A nanobody interface with a ChsH2 OB-fold protein

The target is a ChsH2 C-terminal OB-fold domain-containing protein from Thermodesulfobacteriota, and the chain used here may be a single domain of it.

Target sequence: MAEISDKDEVLFPELFNVDKEGRVRLVAGYSKESNNWTFPKYLADPVSFSDEVEERLLSPTGELHSFTVVRRSMPEFPVPYALALVDFPEGVRVMAQVETNDPEGLKIGQRMGVTVGTVKKSKDGKDVKSYKFVPVNN

The site combines an N-terminal stretch (I4 to V10), a short helix (P13, E14), a strand and loop (F16 to E21), and nearby strand residues including V27 and E55 to L57. The binder is a nanobody, numbered sequentially rather than by an antibody scheme.

Starting sequence: EVQLQASGGGLVQPGGSLRLSCAASGIFIIFYEMSWYRQAPGKQREVVATITRNGDTSYQDSVEGRFTISRDMAKNTVYLQMNSLKPEDTAVYFCNARQKFGDGEEYWGQGTQVTVSS

Predicted structure:
């Protein structure tokens, strides 16, 4: 599940939350005026133009829409890895790497949860952690 | 178990400096809004400084320009650098971690005494 220590560098900590039990959920923007969700949160809602946008957690799981296996990337991104688009019930589509030992085995439409894992290496060669998707059993 | 351990208090002369530390265990401070509060004898506990999850800071008017809140994610520790200390800064200082998602989480450290006297 969530594998993070106080020594890890964390990328985009404003975009996800880890509670005291280690559960990971994405942090989105929500406008009560338009009932519109965005990921990430914008300073203003693009539908109503209201600046009354609050942070709210997305559902814990979504549906795998599409993915690709990245085999060439910048040096700090060890390859291969799966990069996925996941549709959440709130109507947002989010891109992230997938935590899996079998990137080729992903199936369109499968349920995906959110976890924390290594997304790149720092210039010092240390792990940089952030949100990732993970296949889940219903 | 979540623990917030505050330290670094002491006795200092007016105009002096102290650095408070709040070491956290059981949580990762990067996911919490971290604050320092203080309570002087006979007064209500009041917020002194806050650092949000995204790193934005805010301060009580009476300490702005003199105090600086910061955090070190590698040490899972929040600091309060207190410069140009005045007798009115004498209080017990407490660190606080808050997360408002779900049912809400809030944790308090045990205080550390700061005394500013000639």
């Amino acid at each position: 599940m969530a594998e993070i220590s106080d020594k890890d560098e964390v990328l985009f900590p404003e975009l996800f939350n880890v509670d005291k039990e280690g559960r990971v959920r994405l942090v989105a923007g929500y406008s009560k005026e338009s009932n519109n969700w965005t990921f990430p949160k914008y300073l203003a809602d693009p539908v109503s133009f209201s600046d009354e946008v609050e942070e709210r957690l997305l559902s814990p799981t979504g549906e795998l829409h599409s993915f690709t296996v990245v085999r060439r990337s910048m040096p700090e991104f060890p390859v291969p890895y799966a990069l996925a688009l996941v549709d959440f019930p709130e109507g947002v589509r989010v891109m992230a790497q997938v935590e899996t030992n079998d990137p080729e085995g992903l199936k369109i439409g499968q349920r995906m949860g959110v976890t924390v894992g290594t997304v790149k290496k720092s210039k010092d060669g240390k792990d940089v952690k952030s949100y990732k998707f993970v296949p889940v059993n219903n | 178990e979540v623990q917030l351990q505050a330290s670094g208090g002491g006795l200092v002369q007016p105009g002096g400096s102290l650095r408070l530390s709040c070491a956290a265990s059981g949580i990762f401070i990067i996911f919490y809004e971290m604050s320092w509060y203080r309570q002087a004898p006979g007064k209500q506990r009041e917020v002194v400084a806050t650092i949000t999850r995204n790193g934005d800071t805010s301060y009580q008017d009476s300490v702005e320009g003199r105090f600086t809140i910061s955090r070190d994610m590698a040490k899972n520790t929040v600091y309060l650098q207190m410069n140009s200390l005045k007798p009115e800064d004498t209080a017990v200082y407490f660190c606080n971690a808050r997360q408002k998602f779900g049912d809400g989480e809030e944790y308090w450290g045990q205080g550390t005494q700061v005394t500013v006297s000639s």

All structures and effects described here are unverified predictions from a structural model. Initially, binder F28, I30 and F31 in CDR1 cover the target's N-terminal stretch and helix, and R53 in CDR2 hydrogen-bonds to the backbone of P13 and F16. In CDR3, Q99 bonds to N17, F101 lies across N17, V27, E55 and L57, and E105 meets K20. Mutations always refer to the binder, and each variant is compared with the parent sequence, the best design up to that point.

If Y32R/Q99N/G102D/G104R is made, binding is likely to be better. R32 bonds to the backbone of target V18, which the tyrosine only grazed, while the shorter N99 gives up the bond to N17. D102 and R104 make no lasting contact, but binder F31 gains N17 and F101 gains R56. No single mutation can be credited, and all are carried forward.

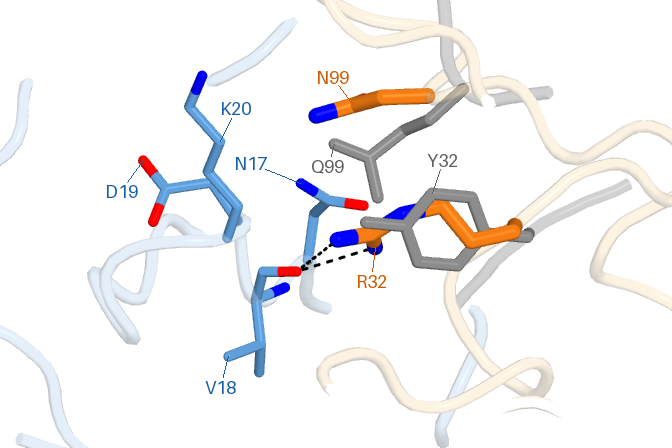
Y32R and Q99N near target N17 to K20, with old side chains gray, new ones orange and target residues blue. Throughout, dashed lines are the polar contacts of just the one model drawn; the text goes by what most predictions agree on, which may be fewer bonds.

According to the structural model, F28L/F31M greatly increases binding. L28 keeps target I4 and S5 and adds D6 and V10, while M31 trades N17 and V18 for P13. Binder G26 now bonds through its backbone to D6 and N99 bonds to N17, although R32 loses its bond. Slimmer, more flexible hydrophobic side chains may let CDR1 settle closer than the rings did. This variant becomes the parent sequence.

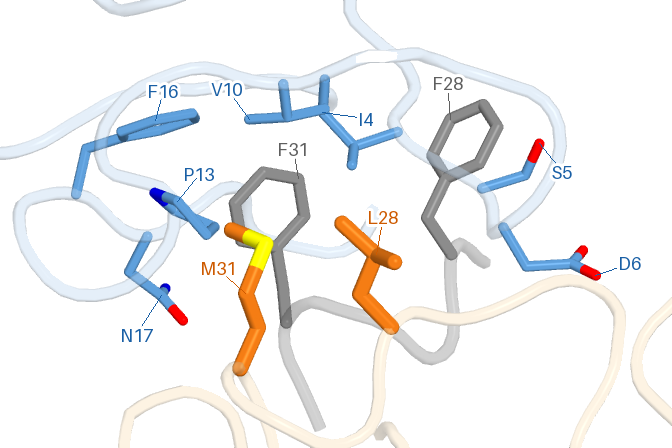
F31M and F28L among target I4, S5, D6, V10, P13, F16 and N17.

Relative to the parent sequence, N99Y/F101L probably binds much worse. The model cannot place this variant reliably. In the parent, N99 bonds to target N17 and the V18 backbone, and F101 covers V27, L57 and their neighbours, so a bulky 99 and a smaller 101 may both disturb CDR3.

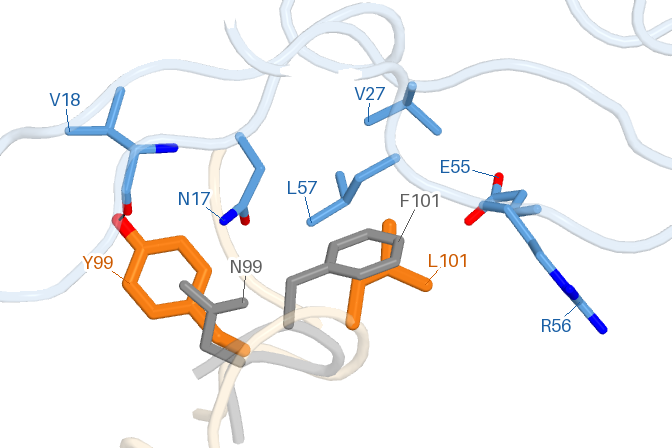
F101L and N99Y with target N17, V18, V27 and E55 to L57.

In the L28N/I30L/N99Q/F101R variant, the binder's predicted hold is much weaker. No dependable binding mode emerges. The residues that covered target V10 and L57 become polar or charged, which plausibly costs hydrophobic contact at both ends of the site.

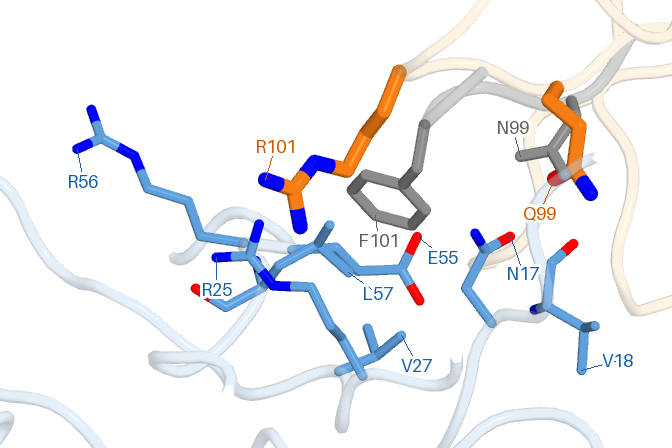
F101R and N99Q, laid onto the earlier pose, near target N17, V27 and E55 to L57.

If G26H/M31W/N99Y/F101I is made, binding is likely to be far poorer. The binder's position is again uncertain. Tryptophan may crowd the space M31 fills beside target P13 and F16, but the CDR3 changes could equally be responsible.

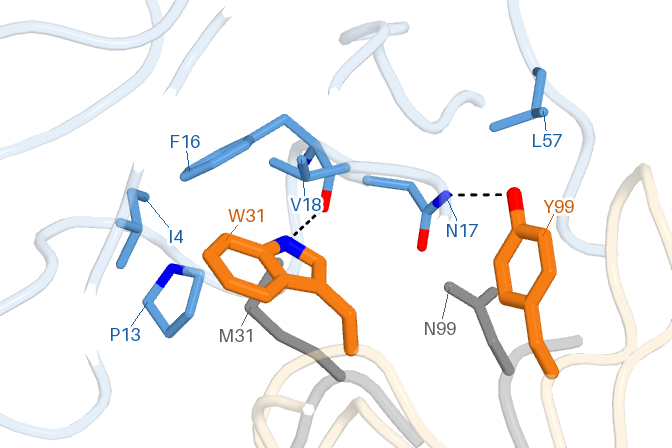
M31W and N99Y with target I4, P13, F16 to V18 and L57.

According to the model, E33D/N54S/E106D increases binding. Positions 33 and 106 have no stable target contact before or after, S54 only brushes target E55, and N99 loses its bond to the V18 backbone. The contacts do not explain the gain. These mutations join the parent sequence.

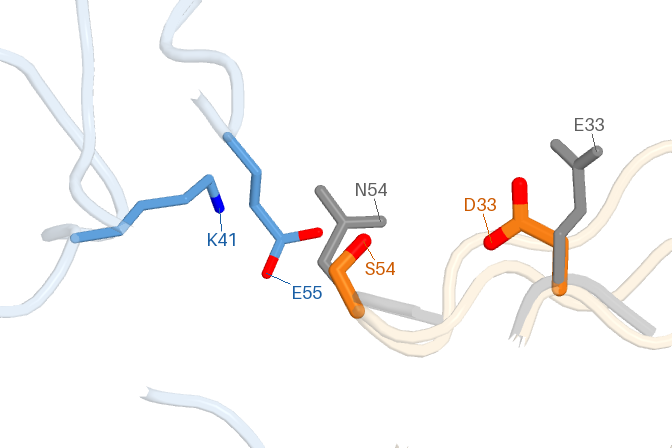
N54S and E33D with target K41 and E55.

Compared with this parent, R53K/K100Y/D102S/Y107S probably binds much worse. It has no reliable placement. In the updated parent, R53 forms a salt bridge with target E55, and K100 and D102 bond to the backbones of E55 and K20, respectively. Lysine keeps the charge at 53 but lacks arginine's broad bonding group, which is one possible cause among several.

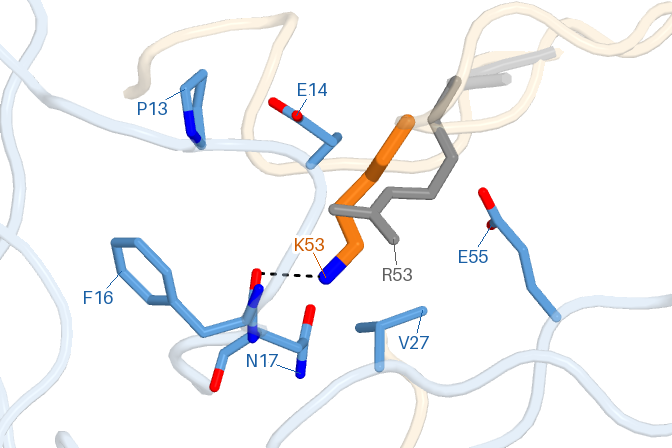
R53K near target P13, E14, F16, N17, V27 and E55.

In the L28P/N99Q variant, the modelled hold is much weaker. P28 no longer reaches target V10, and Q99 bonds to the V18 backbone instead of N17. Binder R53 also moves from E55 to N17, leaving K100 to pair with E55, so the effect appears to spread beyond the mutated positions.

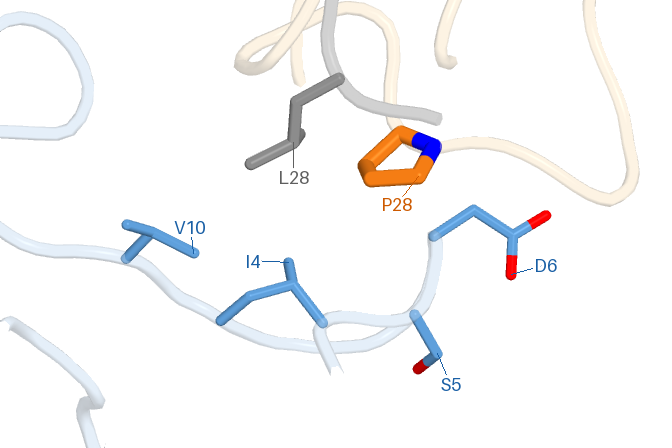
L28P beside target I4, S5, D6 and V10.

If F101Y/D102N/R104S/Y107D is made, much poorer binding is expected. Y101 bonds to target E55 but loses R56, N102 loses the K20 backbone bond, and S104 cannot form the salt bridge that R104 makes with E21 in the parent. R53 again leaves E55. Removing the like-charge pairs of binder D102 with D19 and R104 with R23 apparently does not compensate.

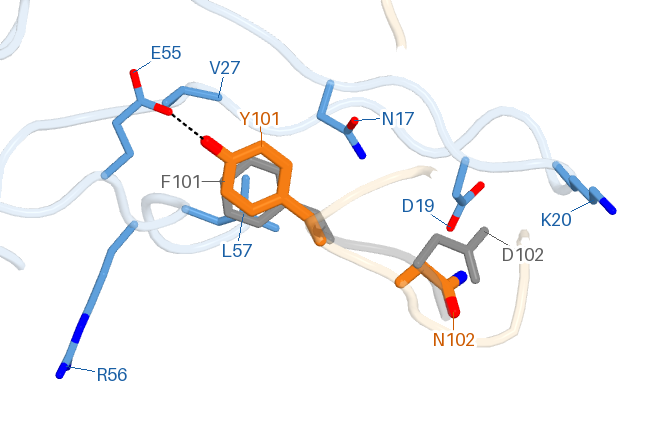
F101Y and D102N with target N17, D19, K20, V27 and E55 to L57.

The model predicts that G26S/R53L/N99R/Y107S sharply decreases binding. It finds no convincing arrangement. Leucine cannot pair with target E55, and arginine may be too long for the position beside N17.

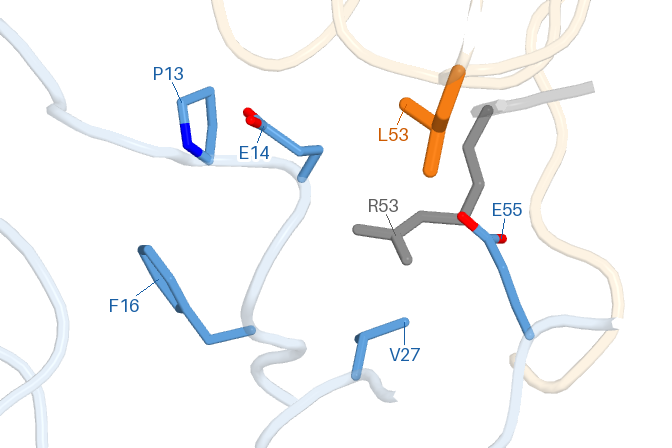
R53L near target P13, E14, F16, V27 and E55.

Relative to the parent sequence, N99T/R104G probably binds far worse. T99 only skims target N17, and G104 loses both K20 and E21. Binder D102 loses its K20 backbone bond and R53 its salt bridge, suggesting that the polar contacts depend on one another.

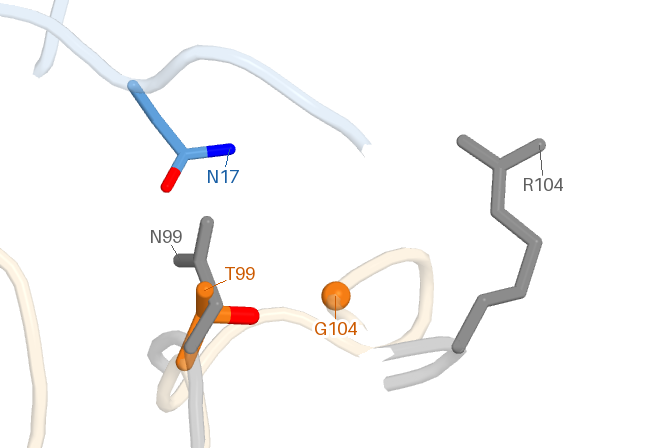
R104G and N99T with target N17, the old binder laid onto the new pose.

In the S54A/F101Y/D102T/Y107Q variant, the predicted hold is far weaker. The complex is too uncertain to assign contacts. Positions 54 and 107 were peripheral, so changes at 101 and 102, which met target L57 and K20, are likelier causes.

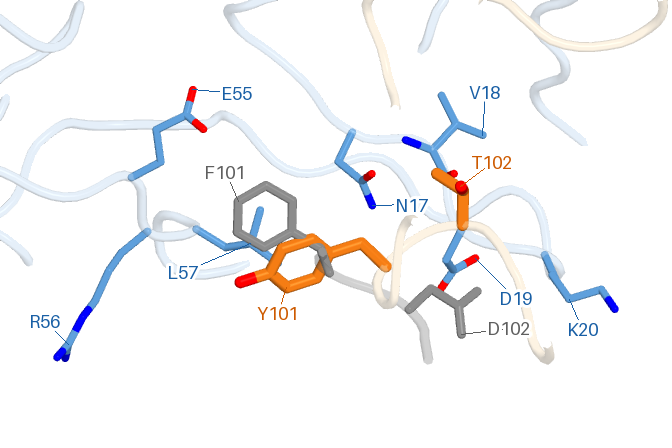
F101Y and D102T, laid onto the earlier pose, near target N17 to K20 and E55 to L57.

If G26L/S54K/Y107F is made, binding is likely to be poorer. L26 keeps the backbone bond to target D6 and adds I4, F107 rests against K20, and K54 pairs with E55 but approaches the like-charged K41. Meanwhile, binder L28 loses I4, S5 and D6. The added contacts seem to come at the cost of CDR1's earlier fit.

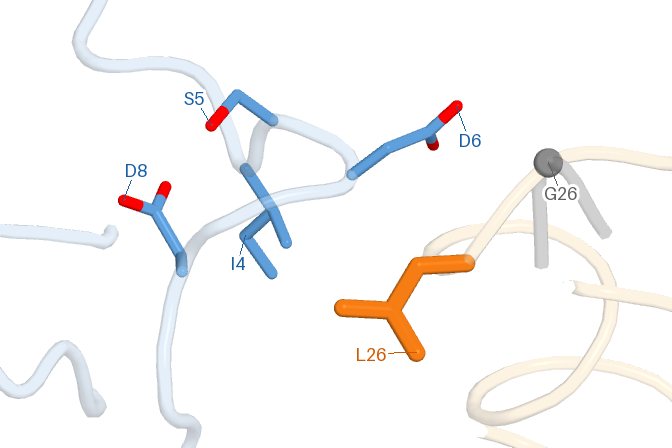
G26L beside target I4, S5, D6 and D8.

According to the model, L28N/M31F/R32Y/S54G decreases binding. N28 exchanges target V10 for backbone bonds to S5 and D8, F31 adds I4 and V10, and Y32 and G54 stay clear of the target. R53 leaves E55. Polar bonds at 28 may be a poor substitute for leucine's fit, though that mutation is not isolated.

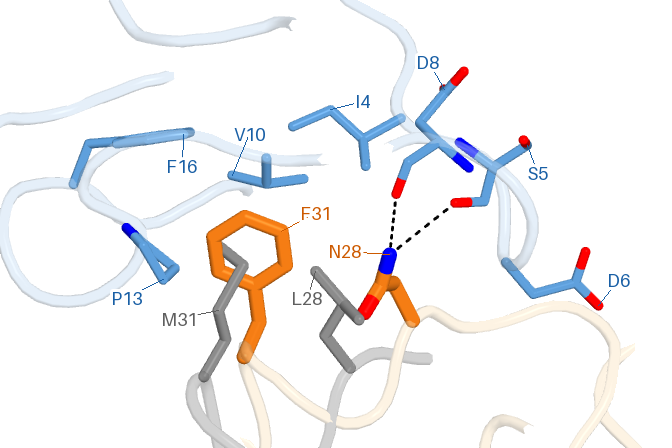
L28N and M31F with target I4 to D6, D8, V10, P13 and F16.

Against the parent sequence, I30T/N99R/F101L/Y107W probably binds much worse. Its placement is unresolved. The mutations reduce the hydrophobic surface offered to target P13 and L57 and put a long side chain beside N17, any of which could matter.

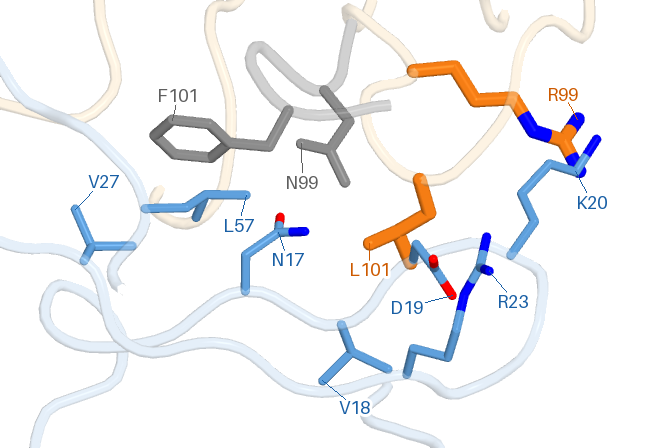
F101L and N99R, laid onto the earlier pose, near target N17 to K20, R23, V27 and L57.

In the N99Q/R104G variant, the computed hold is much weaker. Q99 keeps the bond to target N17 and adds the V18 backbone, so that bond alone is not sufficient. G104 loses K20 and E21, and R53 again abandons E55. The shared result with N99T/R104G suggests a role for R104, although position 99 changes in both.

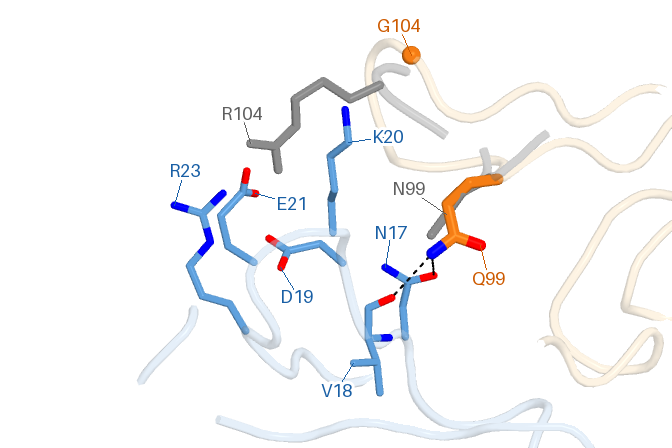
N99Q and R104G with target N17 to E21 and R23.

If I27V/N99Q/E105P is made, binding is likely to be far poorer. V27 of the binder remains marginal and Q99 still bonds to target N17, but P105 loses K20. Binder D103 pairs with K20 instead, and R53 shifts from E55 to N17. Proline may restrict the shape of CDR3.

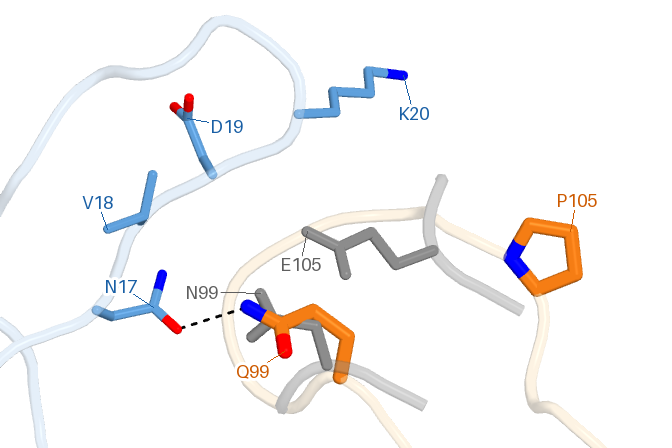
N99Q and E105P with target N17 to K20.

According to the model, G26D/I27V/F101Y greatly decreases binding. D26 loses the backbone bond to target D6, perhaps through charge repulsion, and position 27 stays marginal. Y101 once more bonds to E55 and loses R56, while R53 loses its salt bridge. The hydroxyl may compete with R53 for E55, though R53 also moves in variants that keep F101.

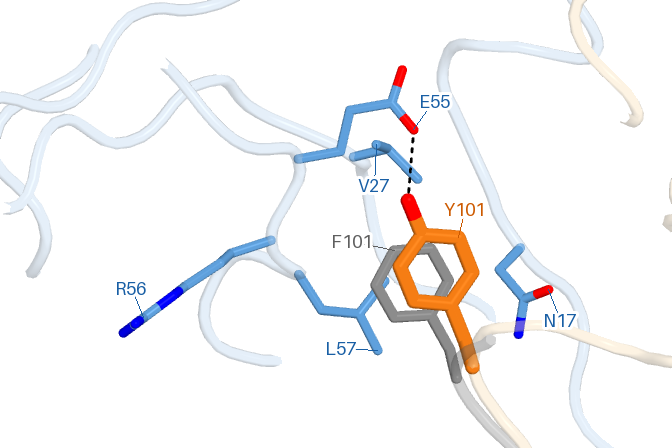
F101Y with target N17, V27 and E55 to L57.

The best design overall carries F28L/F31M/Y32R/E33D/N54S/Q99N/G102D/G104R/E106D. It is predicted to bind far better than the starting sequence, with a confidently modelled interface.

Final sequence: EVQLQASGGGLVQPGGSLRLSCAASGILIIMRDMSWYRQAPGKQREVVATITRSGDTSYQDSVEGRFTISRDMAKNTVYLQMNSLKPEDTAVYFCNARNKFDDREDYWGQGTQVTVSS

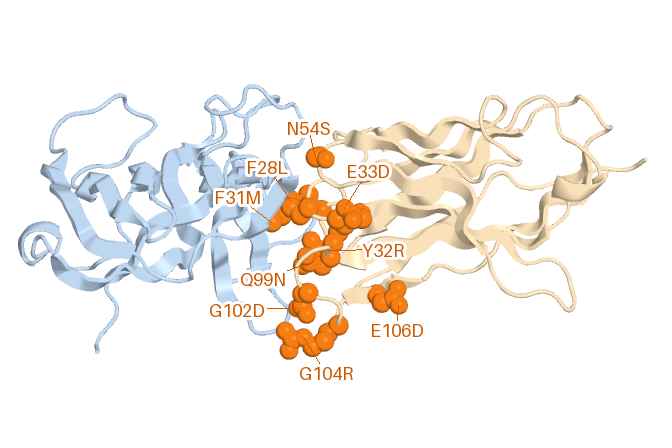
The final complex, with the target pale blue, the binder pale orange and side chains that differ from the start as orange spheres.

The predictions favor non-aromatic hydrophobic side chains in CDR1, with L28 against target I4 to D6 and V10, I30 against P13, and M31 against P13 and F16, beside a G26 whose backbone bonds to D6. In CDR3 they favor a compact amide at 99 for N17 and phenylalanine at 101 over V27 and E55 to L57. Around this core, R53 and K100 engage target E55, D102 and E105 meet K20, and R104 pairs with E21. Because mutations always come in groups, these individual roles are inferences. The predictions argue most consistently against replacing N99 or F101, even with glutamine or tyrosine, and also against removing R104, putting a polar residue or proline at 28, or drawing R53 away from E55.